# Design review of an antibody Fv against a lipoyl-binding domain

An arginine in a surface loop marked this site on the target, a lipoyl-binding domain-containing protein from Actinomycetota. Its charged side chain lay beside a largely nonpolar stretch formed by the target's N-terminal residues.

Target sequence: MAVLVTMPALGEDIVEGTVIRWLKQVGDRVEAGEPLVEVSTDKVDTEIPAEASGELHEIRVPAGRTAPVGTPIAVIEPLADVDDGGPGPGA

Starting Fv: VH: EVTLKESGPALVKPTQTLTLTCTFSGFSLSTAGIGVGWIRQPPGKALEWLANIQSNDQKFYNPSLKNRLTISKDTSKNQVVLTMTNMDPVDTATYYCARLYSVVMDVWGQGTMVTVSS VL: DIQMTQSPSSLSASVGDRVTITCLASEDINKNVAWYQQKPGKAPKLLIYAADFLLSGVPSRFSGSGSGTDYTLTISSLQPEDFATYYCQQIDLFPWTFGGGTKVEIK

Predicted structure:
Amino acid sequence: MAVLVTMPALGEDIVEGTVIRWLKQVGDRVEAGEPLVEVSTDKVDTEIPAEASGELHEIRVPAGRTAPVGTPIAVIEPLADVDDGGPGPGA
Amino acid sequence: EVTLKESGPALVKPTQTLTLTCTFSGFSLSTAGIGVGWIRQPPGKALEWLANIQSNDQKFYNPSLKNRLTISKDTSKNQVVLTMTNMDPVDTATYYCARLYSVVMDVWGQGTMVTVSS
Amino acid sequence: DIQMTQSPSSLSASVGDRVTITCLASEDINKNVAWYQQKPGKAPKLLIYAADFLLSGVPSRFSGSGSGTDYTLTISSLQPEDFATYYCQQIDLFPWTFGGGTKVEIK
């Protein structure tokens, strides 16, 4: 199942953020915990890690655009073999 | 298998507080990007989103309900609780909880009917 | 708030027909739409998310399309088990909102 990456809440009373730059390109492999996108609020700039492993399938909010907290900003499509947990050592 | 089940009173009097519990299995609220949402449907009418809670304790509420809603979780019990104050007959509906995979409600409970009547 | 206007509100169709259901959003929702099937007395069942992603286990006769404000659910060859009410939902902006539903009935 594809993962919709959303604009995170970056503090109390922050209602939106601006994408500064994407640290990955569409088609890139991403790993959970890897920096994915840099976002800015009126108080802080920070890197948002990928919440899931897979391929960066789509960027929905390009650099320079603002999105409300909770709005989808990208789509990560898991690789078919990653979600099986593998066949195990005997396989 | 992911399952969710709603529990709470079937009948509530006007002005009372409704407390609904969503008990689920097959997933954990300790997993990043996972959450639970609440949705209601009045008889014969469309669906209305109520509230979400995510694994990181981030919460979102439908503002049309005028701060009547409180959502909380107990990760160790696999439960999410929704409290709705000042119930009115217009709040009569089937109430559902659903798993959030990010912002996608991919698995729903069977629903519980709540009637608000004198 | 984003309003979702769903059309038609009902339709009659025969087994094997191609069925098209439309949702119009009051503003651009950037493909952030989900589609649900609901049978009487049952919970909604997710079919499609992010406009055109088919949930695993949903038959391939279901498809979604659209962009901007205009979105479509298509059933390429209607089956007896497809007679139900269908809802769209936007997931772009809180509060999340649903269309009014389309009831698909047997002709």
């Amino acid at each position: 199942m594809a993962v919709l990456v959303t604009m995170p809440a970056l503090g109390e009373d922050i209602v939106e953020g601006t994408v500064i730059r994407w640290l990955k390109q569409v088609g890139d492999r991403v790993e959970a915990g890897e920096p994915l996108v840099e976002v800015s609020t009126d108080k802080v700039d920070t890197e948002i890690p990928a919440e899931a492993s897979g391929e960066l399938h789509e960027i929905r909010v390009p650099a320079g655009r603002t999105a409300p907290v909770g709005t989808p900003i990208a789509v990560i499509e898991p690789l078919a073999d990653v979600d099986d947990g593998g066949p195990g050592p005997g396989a | 298998e992911v399952t969710l089940k709603e529990s709470g009173p079937a009948l509530v009097k006007p002005t009372q507080t409704l407390t609904l519990t969503c008990t689920f299995s097959g997933f954990s609220l300790s997993t990043a990007g996972i959450g639970v949402g609440w949705i209601r449907q009045p008889p014969g009418k469309a669906l209305e989103w109520l509230a979400n809670i995510q694994s990181n304790d981030q919460k979102f509420y439908n503002p049309s309900l005028k701060n009547r809603l409180t959502i909380s979780k107990d990760t160790s019990k696999n439960q999410v609780v929704l409290t709705m104050t000042n119930m009115d007959p217009v709040d009569t509906a089937t109430y559902y909880c659903a798993r959030l995979y990010s912002v996608v409600m991919d698995v729903w409970g069977q629903g519980t009917m709540v009637t608000v009547s004198s | 708030d984003i309003q979702m206007t769903q059309s038609p509100s009902s339709l009659s169709a025969s087994v094997g027909d191609r069925v098209t259901i439309t949702c119009l959003a009051s503003e651009d929702i950037n493909k952030n739409v989900a589609w649900y099937q609901q049978k009487p007395g049952k919970a909604p069942k997710l079919l499609i998310y992010a406009a055109d992603f088919l949930l695993s286990g949903v038959p391939s006769r279901f498809s979604g399309s659209g962009s901007g404000t205009d979105y479509t659910l298509t059933i390429s060859s209607l089956q007896p088990e497809d007679f139900a009410t269908y809802y769209c939902q936007q997931i772009d902006l809180f509060p999340w909102t649903f269309g009014g539903g389309t009831k698909v009935e047997i002709k």

Binder residues carry H: or L: for the heavy or light chain, target residues have no prefix, and numbering is sequential along each chain. Each verdict on binding was computed from a predicted structure, and nothing was measured. Each trial mutated the template, the best design at that point.

## The rim at Ala9 and Pro68

Trial 1 changed H:glutamine 58 to valine and L:aspartate 52 to tyrosine. The glutamine had rested against Ala9, while the aspartate had no consistent target contact. The pair was predicted to improve binding and became the template. H:Val58 still met Ala9, and L:Tyr52 grazed Arg60. Valine may have suited the alanine's methyl group better than a polar amide, or removing the light-chain charge may have helped; the effects were not separated.

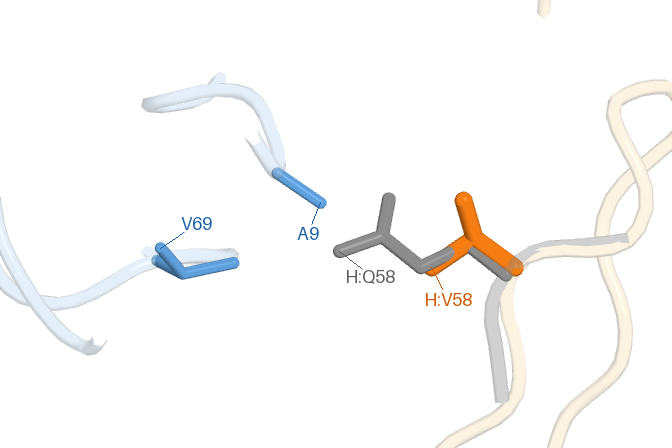
H:glutamine 58 to valine beside Ala9 and Val69, with the old side chain gray, the new one orange and target residues blue. Throughout, dashed lines are the polar contacts of just the one model drawn; the text goes by what most predictions agree on, which may be fewer bonds.

Trial 2 changed L:aspartate 92 to asparagine and L:leucine 93 to isoleucine. The aspartate had made a backbone hydrogen bond with Thr71, and the leucine had leaned on Pro68. Predicted binding improved, and both mutations were kept. The new residues made the same contacts, while H:Tyr101 lost one with Pro87. The contacts did not explain the gain.

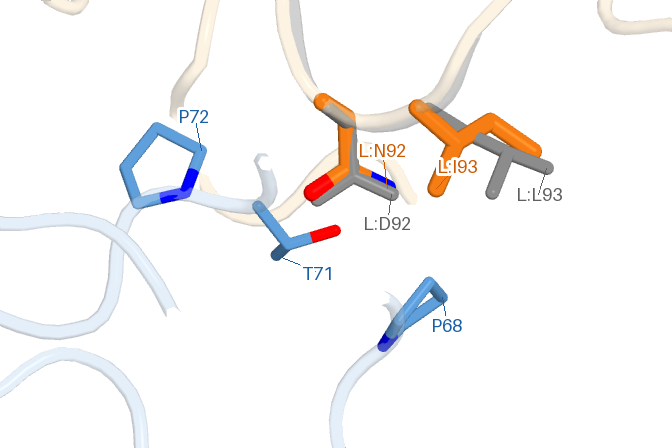
L:aspartate 92 to asparagine and L:leucine 93 to isoleucine, with Pro68, Thr71 and Pro72.

## The N-terminal stretch and Pro72

Trial 3 took H:valine 104 to alanine and L:isoleucine 91 to phenylalanine. The valine had covered Met1 and Leu4, whereas the isoleucine had only brushed Leu4 and Pro72. This combination was predicted to impair binding severely, so the template stood. L:Phe91 pressed against Leu4 and Pro72, but H:Ala104 had no lasting contact, and other binder residues lost contacts with Met1, Thr6 and His57. Alanine was probably too short, and the added ring may have displaced the target.

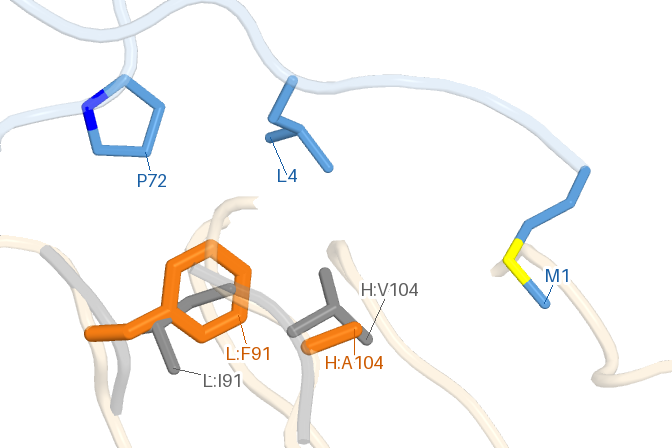
L:isoleucine 91 to phenylalanine and H:valine 104 to alanine, with Met1, Leu4 and Pro72.

In trial 4, the mutations were L:lysine 31 to glutamine and L:asparagine 32 to tyrosine. The lysine had made a backbone hydrogen bond with Arg60; the asparagine had also bonded to Arg60 and lain against Pro72. Predicted binding was greatly impaired, and neither was kept. The variant could not be placed reliably on the target, leaving its contacts unknown. Tyrosine may have been too bulky for the space between Arg60 and Pro72.

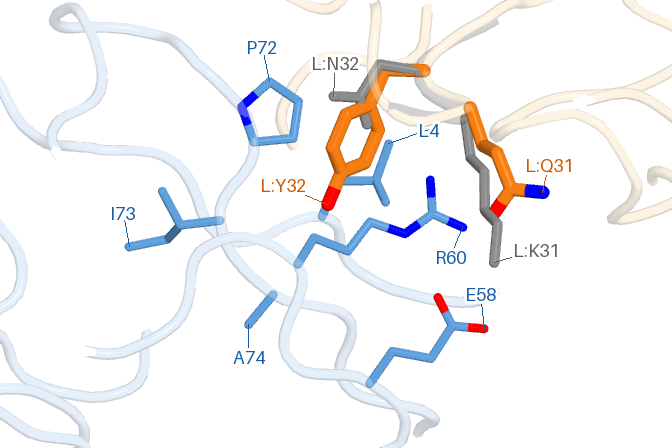
L:asparagine 32 to tyrosine and L:lysine 31 to glutamine, near Glu58, Arg60 and Pro72.

Trial 5 changed H:alanine 32 to leucine and H:tyrosine 101 to glycine. The alanine had just reached Glu51, and the tyrosine had lain across Met1 and Val3. The pair was predicted to impair binding and was dropped. Neither replacement held a target contact. Losing the aromatic cover over two nonpolar side chains seemed the likelier cause.

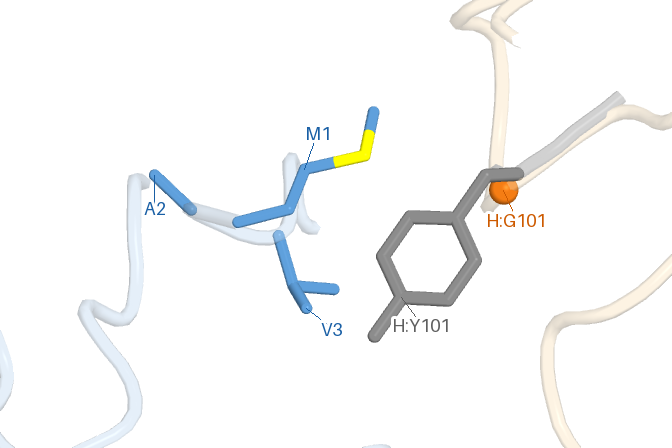
H:tyrosine 101 to glycine, with Met1, Ala2 and Val3.

Trial 6 changed L:asparagine 32 to lysine and L:phenylalanine 53 to tyrosine. The asparagine had engaged Arg60 and Pro72, and the phenylalanine had touched Ala2, His57 and Val75. A large impairment of binding was predicted, leaving the template unchanged. No dependable arrangement of the complex emerged. A positive lysine beside Arg60 was a plausible problem, although the added hydroxyl at L:53 could have contributed.

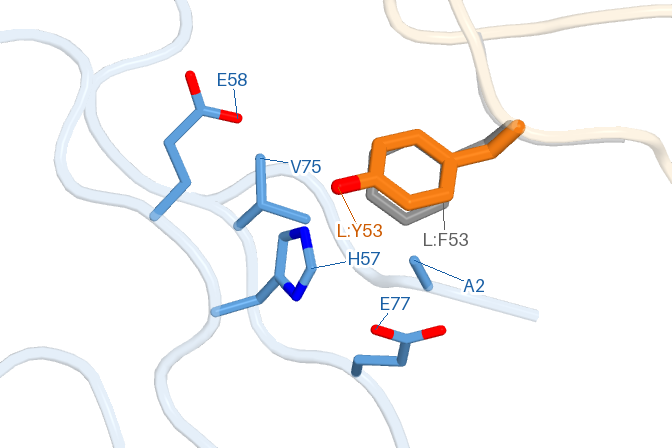
L:phenylalanine 53 to tyrosine, laid onto the template's pose near Ala2, His57 and Val75.

## The Glu51 edge, Arg60 and Val3

Trial 7 took H:glycine 33 to leucine and L:valine 33 to isoleucine. The glycine had skimmed Glu51, and the valine had no regular target contact. These mutations were predicted to improve binding, and both entered the template. H:Leu33 settled against Val3 and Glu51, while L:Ile33 stayed out of the interface. The leucine probably extended the nonpolar cover over Val3, though an indirect benefit from the isoleucine remained possible.

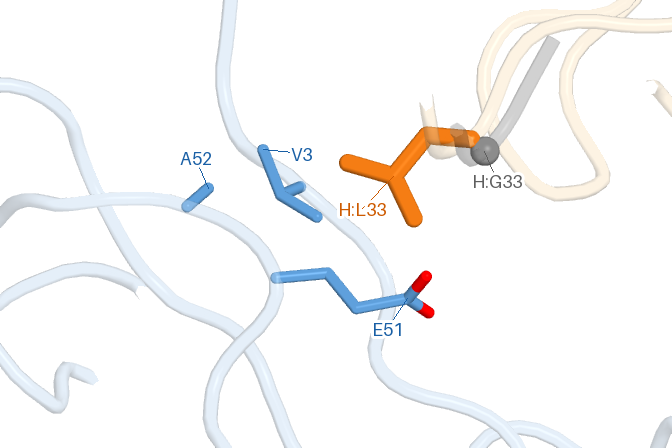
H:glycine 33 to leucine, with Val3, Glu51 and Ala52.

Trial 8 changed H:threonine 31 to valine and L:alanine 50 to aspartate. The threonine had no persistent contact; the alanine had touched Leu4 and made a backbone hydrogen bond with Arg60. Binding was predicted to be strongly impaired, and the pair was discarded. H:Val31 remained unengaged. L:Asp50 kept Leu4 and formed a salt bridge with Arg60, but sat close to the negative Glu58. H:Arg99 gained a bond to the Gly88 backbone, while the template's hydrogen bonds from L:Lys31 to Arg60 and L:Tyr52 to Glu58 disappeared. Repulsion and crowding may have outweighed the salt bridge.

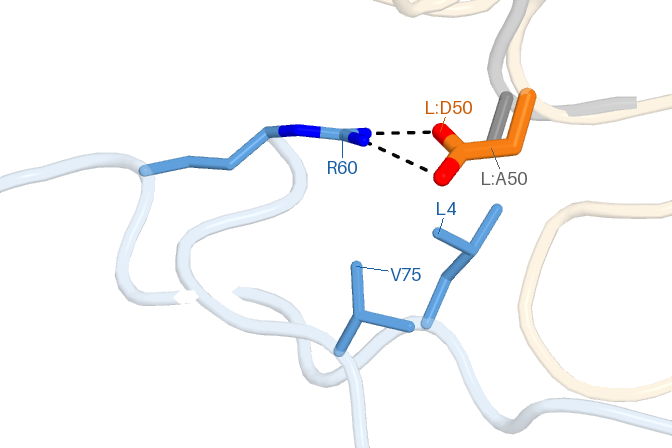
L:alanine 50 to aspartate, with Leu4, Arg60 and Val75.

For trial 9, the mutations were H:tyrosine 101 to asparagine and L:asparagine 92 to leucine. The tyrosine had covered Met1 and Val3, and L:Asn92 had made the backbone bond with Thr71. Predicted binding was sharply impaired, so neither was retained. L:Leu92 kept that bond and added packing against Thr71, and L:Tyr49 gained Leu4, but H:Asn101 reached only Met1. Other heavy-chain residues lost packing against Val3, Leu4 and Thr6. Together with trial 5, this suggested that the ring helped seat the N-terminal strand.

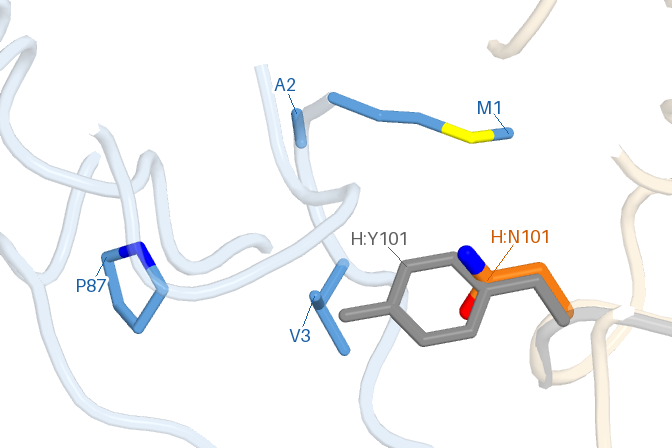
H:tyrosine 101 to asparagine, with Met1, Ala2, Val3 and Pro87.

Trial 10 changed H:leucine 33 to lysine and H:isoleucine 34 to valine. The leucine had met Val3 and Glu51, while the isoleucine had no stable contact. The prediction was impaired binding, and the template stayed. H:Lys33 touched Val3 and Ala52 and bonded to the Asp84 backbone, with no salt bridge to Glu51. H:Val34 brushed Pro87, and H:Tyr101 gained Gly86. Contacts with this probably flexible tail may have been a poor exchange for leucine's fit.

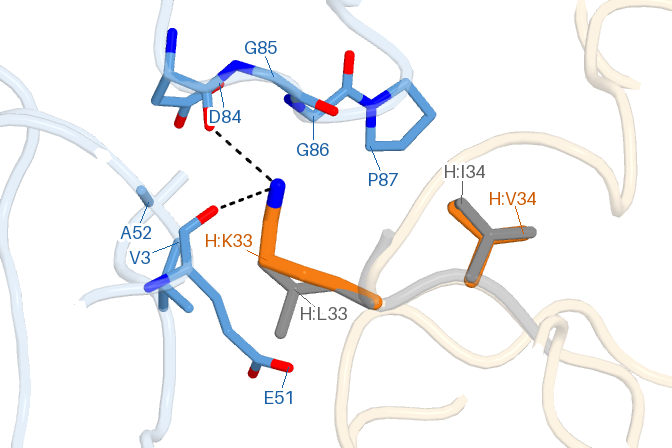
H:leucine 33 to lysine and H:isoleucine 34 to valine, near Val3, Glu51, Ala52, Asp84 and Pro87.

## The light chain around Ala2 and Leu4

Trial 11 took H:threonine 31 to leucine and L:tyrosine 49 to valine. The threonine had been unengaged, whereas the tyrosine, a framework residue, had lain against Met1 and Ala2 and hydrogen-bonded to the Ala2 backbone. The pair was predicted to impair binding and was set aside. H:Leu31 found no partner, and L:Val49 touched only Leu4, which lost its packing with H:Ser102, H:Val104 and L:Ala50. Valine presumably lacked the reach and the hydroxyl to hold the N-terminus.

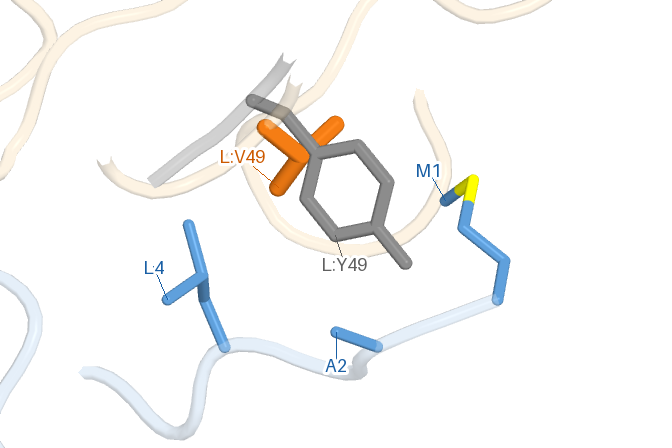
L:tyrosine 49 to valine, with Met1, Ala2 and Leu4.

Trial 12 changed H:valine 104 to leucine and L:tyrosine 49 to isoleucine. The valine had contacted Met1 and Leu4, and the tyrosine Met1 and Ala2. Impaired binding was predicted, and neither mutation went forward. Both replacements kept those partners, but the hydrogen bond to Ala2 was gone, as was some neighboring packing against Leu4 and Thr6. The missing bond or the longer leucine could have been responsible.

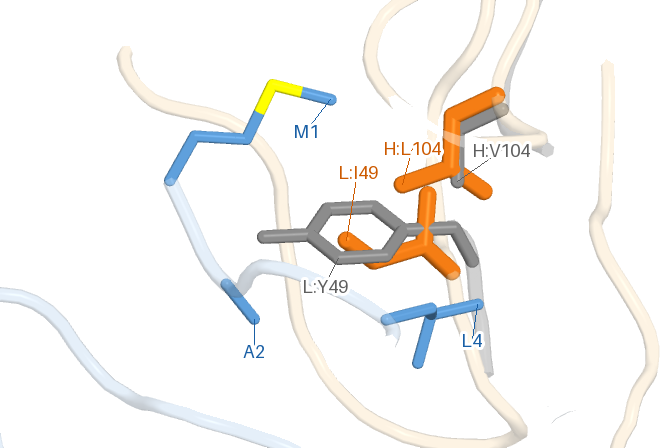
H:valine 104 to leucine and L:tyrosine 49 to isoleucine, with Met1, Ala2 and Leu4.

In trial 13, the mutations were H:threonine 31 to tyrosine and L:isoleucine 91 to glutamate. The threonine had no regular partner, and the isoleucine had lightly touched Leu4 and Pro72. They were predicted to impair binding and were not kept. H:Tyr31 grazed Gly85 and Gly86, while L:Glu91 retained the isoleucine's marginal contacts. Placing a carboxylate beside nonpolar residues probably cost it favorable contact with water.

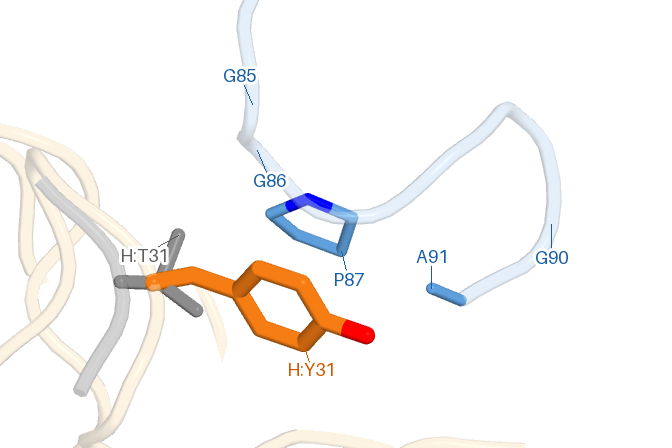
H:threonine 31 to tyrosine, near Gly85, Gly86 and Pro87.

Trial 14 changed L:tyrosine 49 to tryptophan and L:alanine 50 to glutamine. The tyrosine had held Met1 and Ala2, and the alanine Leu4 and Arg60. Predicted binding was heavily impaired, and the template remained. L:Trp49 met Ala2 and Leu4 without the hydrogen bond, while L:Gln50 touched Leu4 and bonded to Arg60. A backbone bond with Arg60 shifted from L:Lys31 to L:Asn30, and H:Tyr101 gained Gly88, but H:Val104 lost Leu4 and H:Asp106 lost Met1. The two larger side chains may have pushed the N-terminal stretch away from CDR-H3.

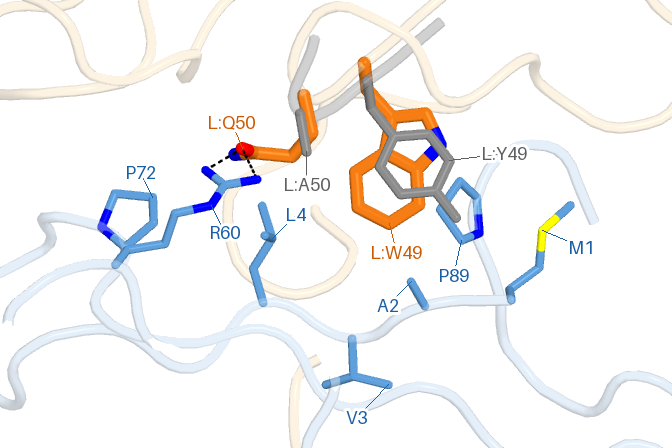
L:tyrosine 49 to tryptophan and L:alanine 50 to glutamine, near Met1, Ala2, Leu4 and Arg60.

## The Arg60 loop and Thr6

Trial 15 took H:leucine 33 to valine and L:asparagine 32 to tryptophan. The leucine had rested on Val3 and Glu51, and the asparagine had bridged Arg60 and Pro72. The pair was predicted to impair binding greatly and was dropped. The complex was too uncertain for contacts to be read. As in trials 4 and 6, a larger residue at L:32 suggested crowding, although each case included a second mutation.

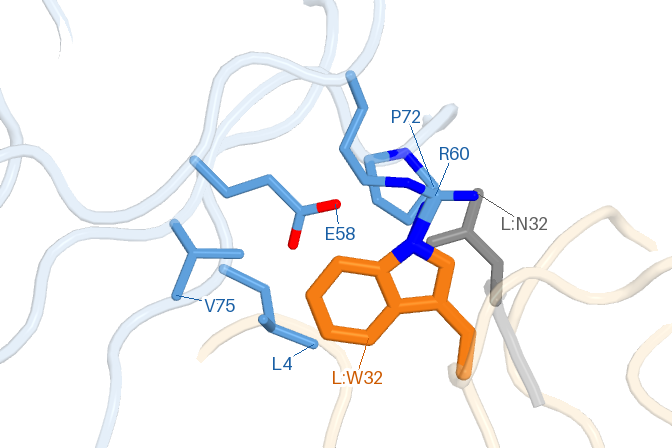
L:asparagine 32 to tryptophan, near Leu4, Arg60 and Pro72.

Trial 16 changed H:valine 103 to aspartate and L:asparagine 30 to tyrosine. The valine had sat against Leu4 and Thr6, and the asparagine had bonded to the Arg60 backbone. The prediction was severely impaired binding, and neither was adopted. H:Asp103 only skimmed Thr6, while L:Tyr30 turned to packing and hydrogen bonding with Arg65. H:Ser102 gained Val3, but L:Ala50 lost Leu4 and L:Leu55 lost Met1. A charge beside Leu4 was probably unfavorable, and losing the Arg60 bond may have added to the cost.

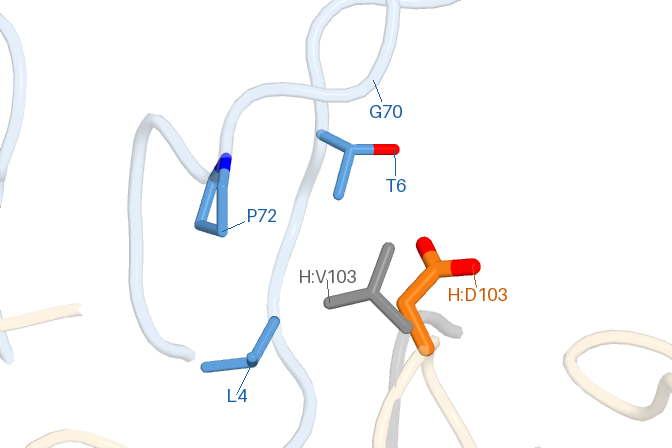
H:valine 103 to aspartate, with Leu4, Thr6, Gly70 and Pro72.

## The whole interface

The best design came from trial 7 and also carried the mutations of trials 1 and 2. Together, these were predicted to improve binding greatly over the start, with a confidently modelled interface.

Final Fv: VH: EVTLKESGPALVKPTQTLTLTCTFSGFSLSTALIGVGWIRQPPGKALEWLANIQSNDVKFYNPSLKNRLTISKDTSKNQVVLTMTNMDPVDTATYYCARLYSVVMDVWGQGTMVTVSS VL: DIQMTQSPSSLSASVGDRVTITCLASEDINKNIAWYQQKPGKAPKLLIYAAYFLLSGVPSRFSGSGSGTDYTLTISSLQPEDFATYYCQQINIFPWTFGGGTKVEIK

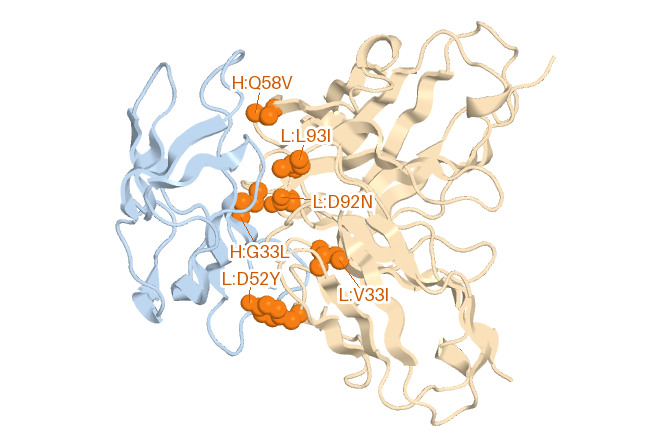
The final complex, with the target pale blue, the binder pale orange and side chains that differ from the start as orange spheres.

The predictions favored close nonpolar cover from Met1 to Thr6: an aromatic ring at H:101, valines at H:103 and H:104, leucine at H:33, and a tyrosine at L:49 that also bonded to the Ala2 backbone. Around Arg60 they favored compact, neutral partners, namely asparagines at L:30 and L:32 and alanine at L:50. At the rim, the preferred design placed H:Val58 on Ala9, L:Tyr52 at Glu58, L:Phe53 against His57 and Val75, L:Asn92 at Thr71 and L:Ile93 on Pro68.

The predictions disfavored larger residues at L:32 or L:50, carboxylates beside Leu4 or Glu58, and replacement of H:Tyr101 or L:Tyr49. New contacts with the glycine-rich tail never accompanied an improvement. Because mutations always came in pairs, each preference at a single position remained an inference.